A nanobody that binds helices and loops must cover their exposed nonpolar surfaces while accommodating the charged and polar groups among them. The target posing this problem here is the minimal metalloprotease (MMP)-like domain of a predicted Zn-dependent protease from Verrucomicrobiales. All structures and outcomes below are model predictions, and none comes from an experiment.

Target sequence: MASRDASLDAVADAVIRTTLHSLPEPVRVAAESCVIEAVNLTDCLAAGEALEDDLLGLFEGAALTEAEPESPLQLPRIRLFIDNLWEFAERDTSRFRDEVRITLLHELGHYLGYNEDEIAHRGLE

Starting nanobody: EVQLVESGGRLVRTGGSLRLSCAASGDLLSFFLVGWFRQAPGKEREVVAEILIIVGVTWHADFVKGRFTISRDNAKNTVYLQMNSLKPEDTAVYYCAAGDEFSSREEYRHWGQGTQVTVSS

Computed backbone of the complex, before any changes:
């Protein structure tokens, strides 16, 4: 529902801010160069994006460990797909907050240059 | 279990320089964060500088701004603290610490035993 989605936006934004604020200083400094958005995957698909329909989050752009991308047009970006996160959380608000935080930290791990195995070892899926 | 061992602490005069070393018995790249902390007599332990060990992003507390620099040498499995323009108020035991997670500073779970730095007038 549209009003439910707007409420989920507000909850997700609060979780994002709280999560970023709690990070150690060098991590928070690094994250300042990354665009972080809560969006609905359904809106992205309707706009014609070629995305898997079950994504919870997505990091796009160069990780910090990579040689600098030459183009300033491609800021690193994390998108959290809050419609899928809500369903994954079985429509429970407490679980939704936890999944938003976990997914954000997972995608931030990619931005920081960690691979899937390193992220999994740290309990971020 | 990974061990952290600090070295390099000694007596120096005001205005002097000193480099502290933190050697790890295991792979430093198994950590997210390494930091230097200090504790002066009668004071609480405070963070001096931190580094994201893989990517090399650093942070320094305001009270050491421009004077201290944290760095790493992955080949030697060592993190350093270069201390310049030392002042008597820098006198403290300096500790190296490492964390397995990047989500909270409170996750520094590995600590060295400390090295004494004394700055005389």

Residues are numbered sequentially along each chain, without an antibody numbering scheme. Each design is made from, and compared with, the best one so far, called the reference.

## Design 1: F32R and V55W

Together, F32R and V55W are predicted to destabilize the complex severely. In the starting nanobody, Phe32 in CDR1 lies against target Tyr114 and Arg122, while Val55 in CDR2 touches target Leu64. The variant cannot be placed reliably. Charge repulsion from Arg122 or crowding near Leu64 could be responsible, but the pair does not separate them.

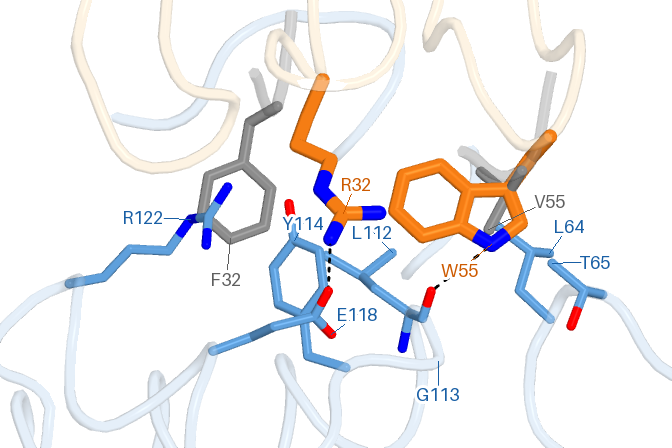
F32R and V55W, with old side chains in gray, new ones in orange, and target residues including Leu64, Tyr114 and Arg122 in blue. Each close-up shows one of several predicted models, with close polar atoms joined by dashes; the discussion ignores those that don't recur across predictions.

## Design 2: F102R and S103Y

With F102R and S103Y in CDR3, computed binding goes down sharply. Binder Phe102 occupies a nonpolar patch formed by target Val27, Leu105, Leu108, Gly109, Leu112 and Leu124, and binder Ser103 also meets Leu105. No dependable binding geometry emerges afterward. Burying arginine among leucines should be costly, although the tyrosine may contribute.

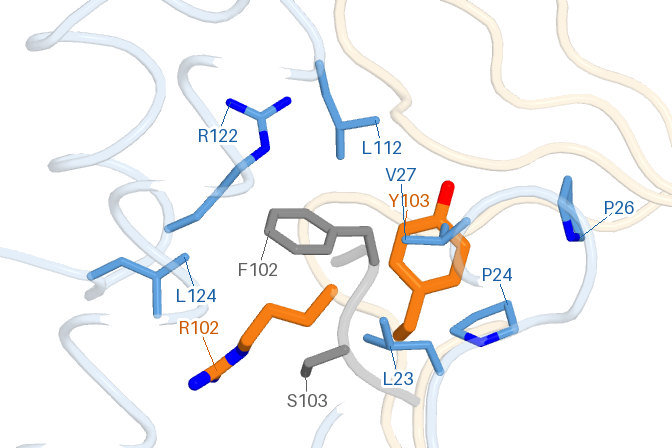
F102R and S103Y laid onto the earlier pose, near target Val27, Leu112 and Leu124.

## Design 3: D100E and E106D

The design carrying D100E and E106D is superior by the score and becomes the reference. Binder residue 100 keeps its backbone hydrogen bond to target Arg122, and residue 106 has no lasting contact in either form. Elsewhere in CDR3, Arg105 gains a backbone-to-backbone hydrogen bond with target Ser22, while Phe102 loses target Leu108. The benefit may be an indirect adjustment of the loop, and neither substitution can be credited alone.

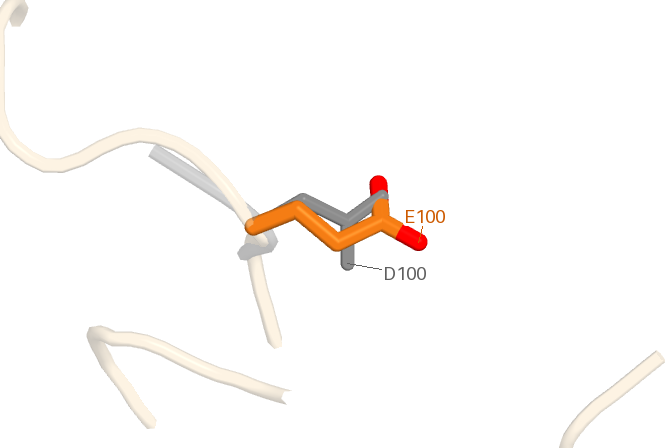
D100E, with no target residue close enough to be drawn.

## Design 4: E50R

E50R alone sends computed binding far down. Glu50 in CDR2 rests against target Pro26, and the arginine variant has no trustworthy pose. Since the glutamate makes no salt bridge to the target, the contacts do not reveal whether reversed charge or extra length is at fault.

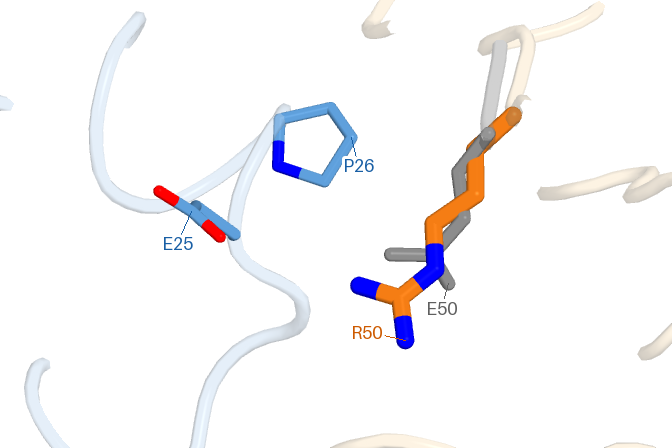
E50R beside target Glu25 and Pro26.

## Design 5: L33F and R105K

Combining L33F with R105K gives a design far inferior by the score. Binder Leu33 covers target Pro24 and Pro26, while binder Arg105 hydrogen-bonds to the backbone of target His21 and Ser22. The variant's placement is too uncertain to assign new contacts. Phenylalanine may fit poorly against the prolines, but its effect is not isolated.

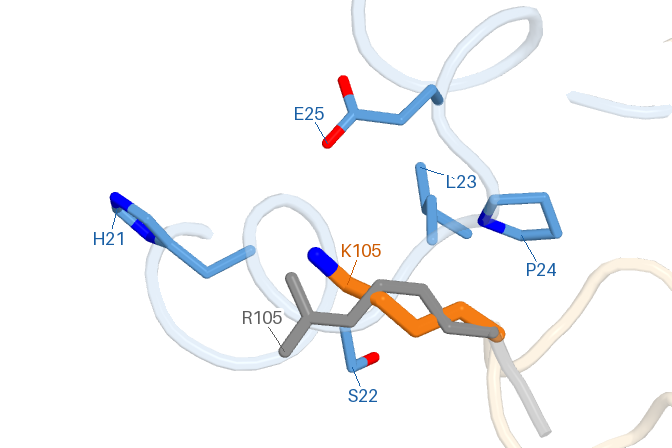
R105K beside the target segment from His21 to Glu25.

## Design 6: R105S

R105S leaves computed binding about level, so the reference stays. The serine gives up the hydrogen bonds to target His21 and Ser22 and only grazes Ser22 and Pro24, while binder Ser103 gains a backbone hydrogen bond to target Arg101. The binder's arginine therefore seems dispensable, which makes L33F the likelier problem in design 5.

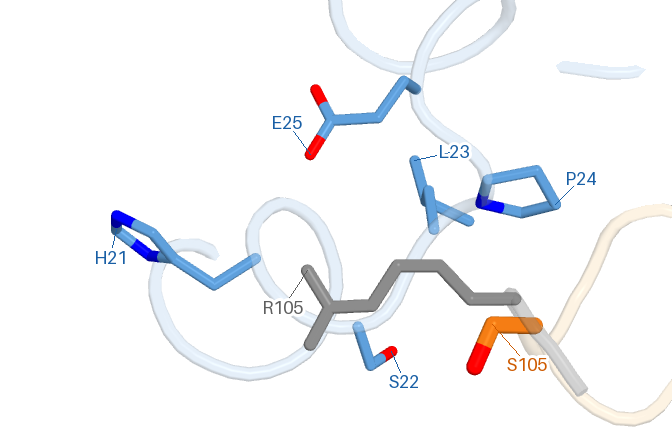
R105S near target His21, Ser22 and Pro24.

## Design 7: L33N and E100K

L33N with E100K is predicted to destabilize the complex. Binder Asn33 scarcely reaches target Pro24, whereas leucine covers both Pro24 and Pro26. Binder Lys100 loses the backbone hydrogen bond to target Arg122, although binder Ser103 gains one to target Arg101. Reduced nonpolar cover and a positive charge near Arg122 are both plausible costs.

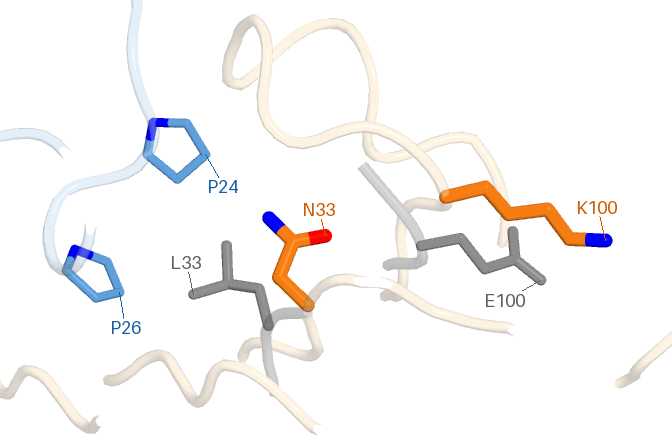
L33N and E100K, with target Pro24 and Pro26.

## Design 8: S104V

By the score, S104V is comparable to the reference, and it is not kept. Serine and valine alike only brush target Ser22 and Pro24, so this CDR3 position probably offers little surface for a nonpolar group to bury.

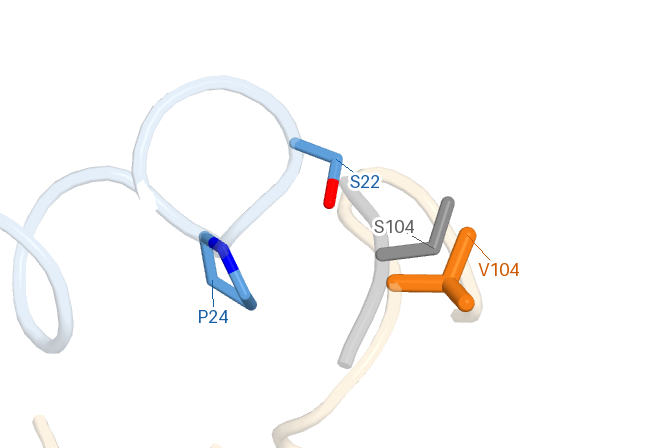
S104V beside target Ser22 and Pro24.

## Design 9: F32W and S103E

Computed binding goes down with F32W and S103E. Binder Trp32 keeps target Tyr114 and Arg122 and also reaches Leu112. Binder Glu103 still touches target Leu105 but lacks the serine's backbone hydrogen bond to target Ser22. A carboxylate beside the nonpolar patch may be unfavorable, or the larger ring may fit awkwardly despite its added contact.

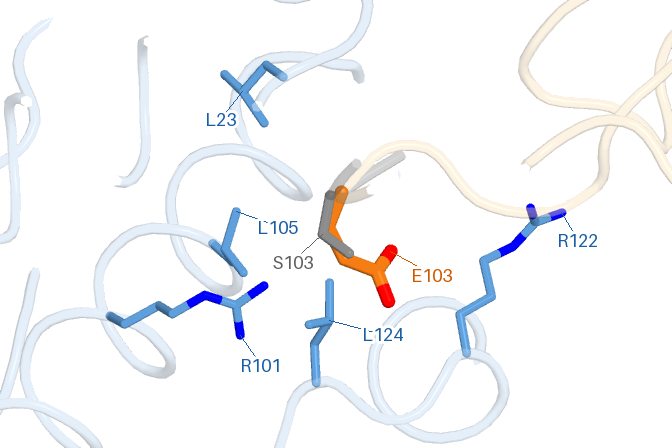
S103E among target Arg101, Leu105 and Leu124.

## Design 10: S104G

S104G has no appreciable effect on computed binding and is not carried forward. Glycine loses the faint contact with target Ser22 and Pro24, and binder Arg105 loses its hydrogen bonds to target His21 and Ser22. As in design 6, those bonds appear to contribute little.

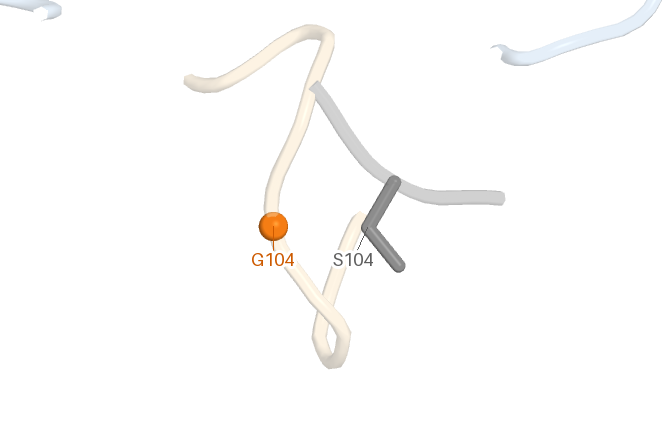
S104G, with the old binder laid onto the new pose and no target residue near enough to be drawn.

## Design 11: I54R

I54R is predicted to stabilize the complex, and this design becomes the reference. Ile54 in CDR2 contacts only target Tyr114. Arginine preserves that contact and, on the same target surface, reaches Thr65, hydrogen-bonds to the Gly113 backbone and forms a salt bridge with Glu118. Its aliphatic stem apparently does the isoleucine's job while its charged tip finds polar partners. Binder Val57 also gains contact with target Val29 and Ala30.

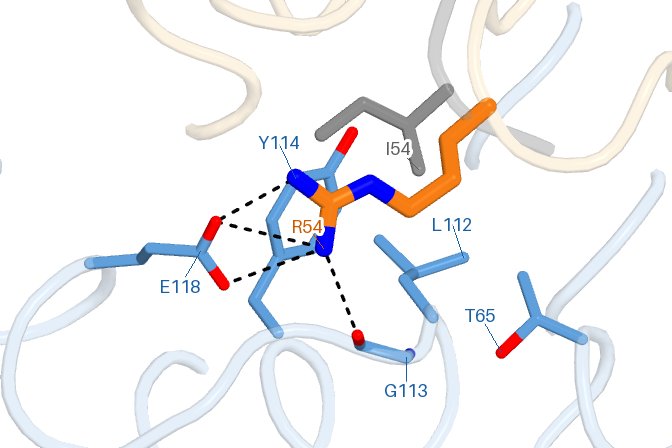
I54R with target Thr65, Gly113, Tyr114 and Glu118.

## Design 12: L52H

L52H is far inferior by the score. Leu52 in CDR2 sits against target Pro26 and Val27, and histidine leaves both to touch and hydrogen-bond with target Tyr114. Binder Val57 also loses target Val29, and binder Phe102 loses target Leu112. The new hydrogen bond seems a poor exchange for this nonpolar packing.

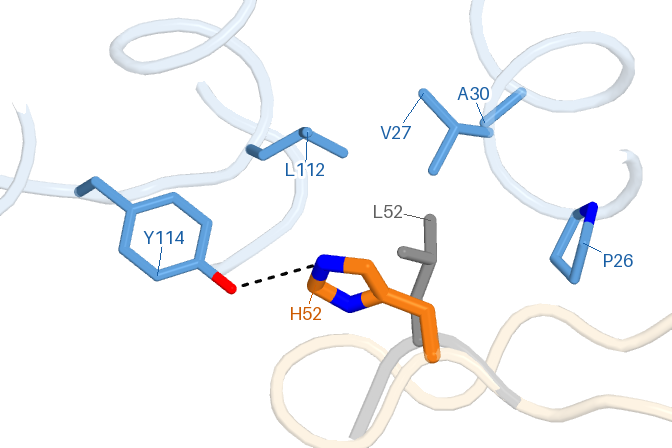
L52H among target Pro26, Val27 and Tyr114.

## Design 13: V57Y and S104V

When V57Y accompanies S104V, computed binding goes down. Tyr57 in CDR2 keeps target Val29 and Ala30 but trades Pro26 for Leu64. Binder Val104 merely skims target Ser22, Pro24 and Arg101. Because S104V is neutral on an earlier reference, the bulky tyrosine is the more probable cause.

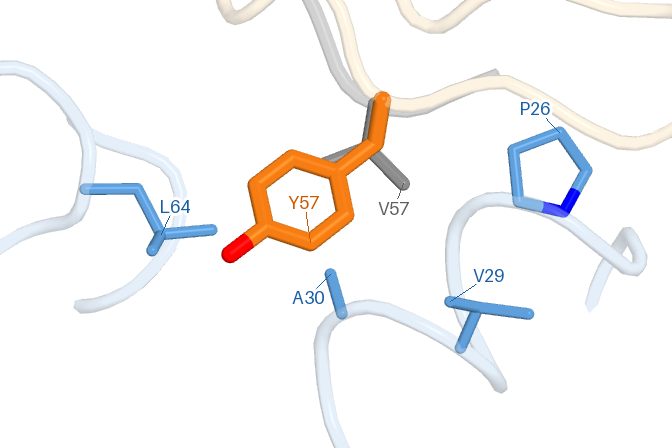
V57Y with target Pro26, Val29, Ala30 and Leu64.

## Design 14: F102D

F102D is predicted to destabilize the complex greatly. The binder's ring fills the patch around target Val27, Leu105, Leu112 and Leu124, whereas aspartate makes only glancing contact with target Arg122 and Gly123. Binder Arg54 also loses target Thr65 and its hydrogen bond to Gly113, although binder Leu33 gains contact with target Pro26. Taken with design 2, this suggests that the patch tolerates neither sign of charge in place of the ring.

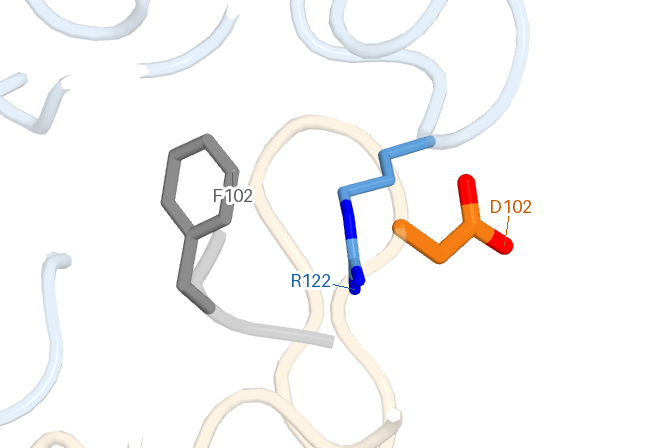
F102D near target Arg122, with the old binder laid onto the new pose.

## Design 15: V55S and E101F

V55S with E101F roughly ties the reference by the score, and neither is kept. Binder residue 55 still touches target Leu64, and binder residue 101 still lies against target Arg122, though binder Val57 loses target Val29 and Ala30. Both positions may be tolerant, or opposing effects may cancel.

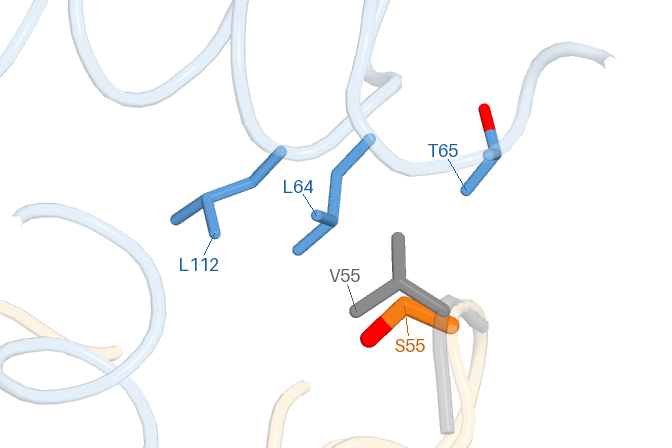
V55S near target Leu64, Thr65 and Leu112.

## Design 16: V57K

Computed binding goes down with V57K. The lysine abandons target Pro26, Val29 and Ala30 for Leu64, and binder Arg54 loses target Thr65. In CDR1, Phe31 gains a backbone hydrogen bond to target Tyr114, and Phe32 and Leu33 reach target Arg122 and Val27 respectively, but these gains do not compensate. As with tyrosine, a longer side chain seems to fit this helix less well than compact valine.

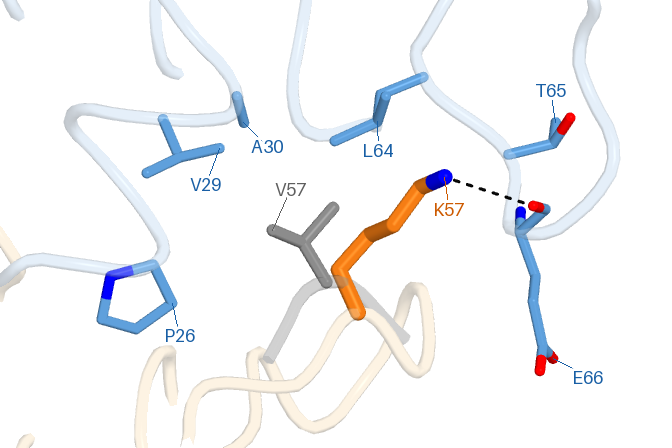
V57K with target Pro26, Val29, Ala30 and Leu64.

## Design 17: F32L and V57K

The pairing of F32L and V57K is inferior by the score. Binder Leu32 retains the contact with target Tyr114. Binder Lys57 again leaves the helix for target Leu64, now adding a salt bridge with target Glu68. Meanwhile, binder Leu52 loses target Val27, and binder Arg54 loses target Thr65 and its hydrogen bond to Gly113. Unlike the salt bridge in design 11, this one comes with lost packing, which may explain the difference.

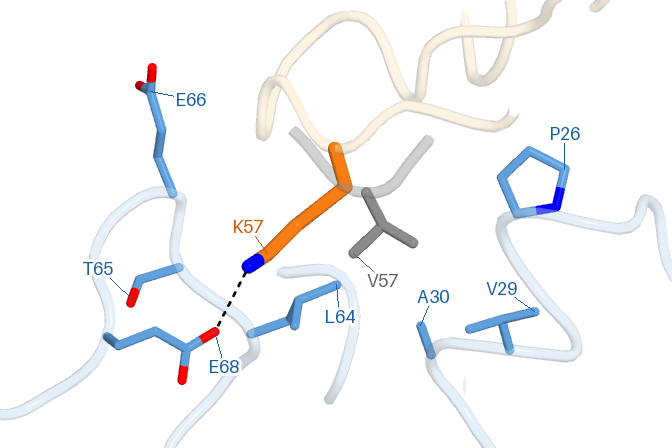
V57K near target Pro26, Leu64 and Glu68.

## Design 18: V55P

With V55P, computed binding goes up, and the substitution is kept. Proline touches target Leu64 as valine does, and the neighboring binder Arg54 now also packs against target Gly113. Proline may restrict CDR2 to a shape that suits the arginine, but the contacts alone do not establish this.

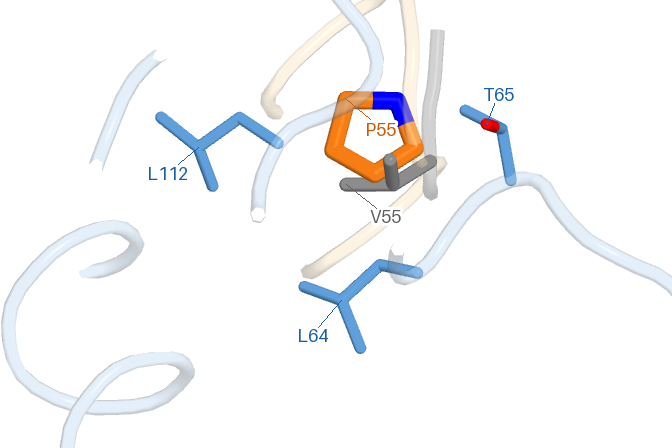
V55P beside target Leu64, Thr65 and Leu112.

## The final design

Design 18 is the best overall and is far superior to the start by the score. It carries I54R, V55P, D100E and E106D, and its interface is predicted with confidence.

Final sequence: EVQLVESGGRLVRTGGSLRLSCAASGDLLSFFLVGWFRQAPGKEREVVAEILIRPGVTWHADFVKGRFTISRDNAKNTVYLQMNSLKPEDTAVYYCAAGEEFSSRDEYRHWGQGTQVTVSS

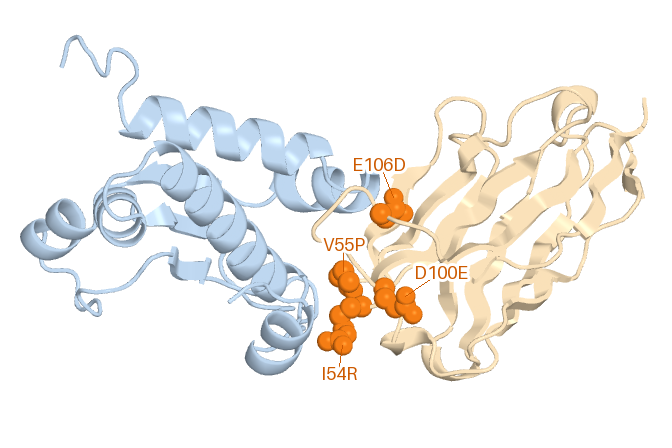
The whole final complex, with the target in pale blue, the binder in pale orange, and side chains that differ from the start as orange spheres.

Against this target, the predictions favor a nonpolar core with polar contacts added where they preserve it. Binder Phe102 supplies a large hydrophobic group against target Gly109, Leu112 and Leu124, and binder Phe32 covers target Val27, Leu112 and Tyr114, although position 32 is never varied alone. Around target Pro26, the favored binder residues are the aliphatic Leu33, Leu52 and Val57, along with Glu50 and the untested Trp59. Binder position 54 benefits from an arginine that reaches target Gly113 and Glu118, with proline beside it at 55. Binder Glu100 and Asp106 are favored as a pair, while positions 104 and 105 appear comparatively tolerant.

The predictions argue against charge at binder position 102, arginine at 50, histidine at 52, and long or bulky side chains at 57. They also disfavor a new hydrogen bond or salt bridge obtained by giving up packing on the target's Pro26 helix.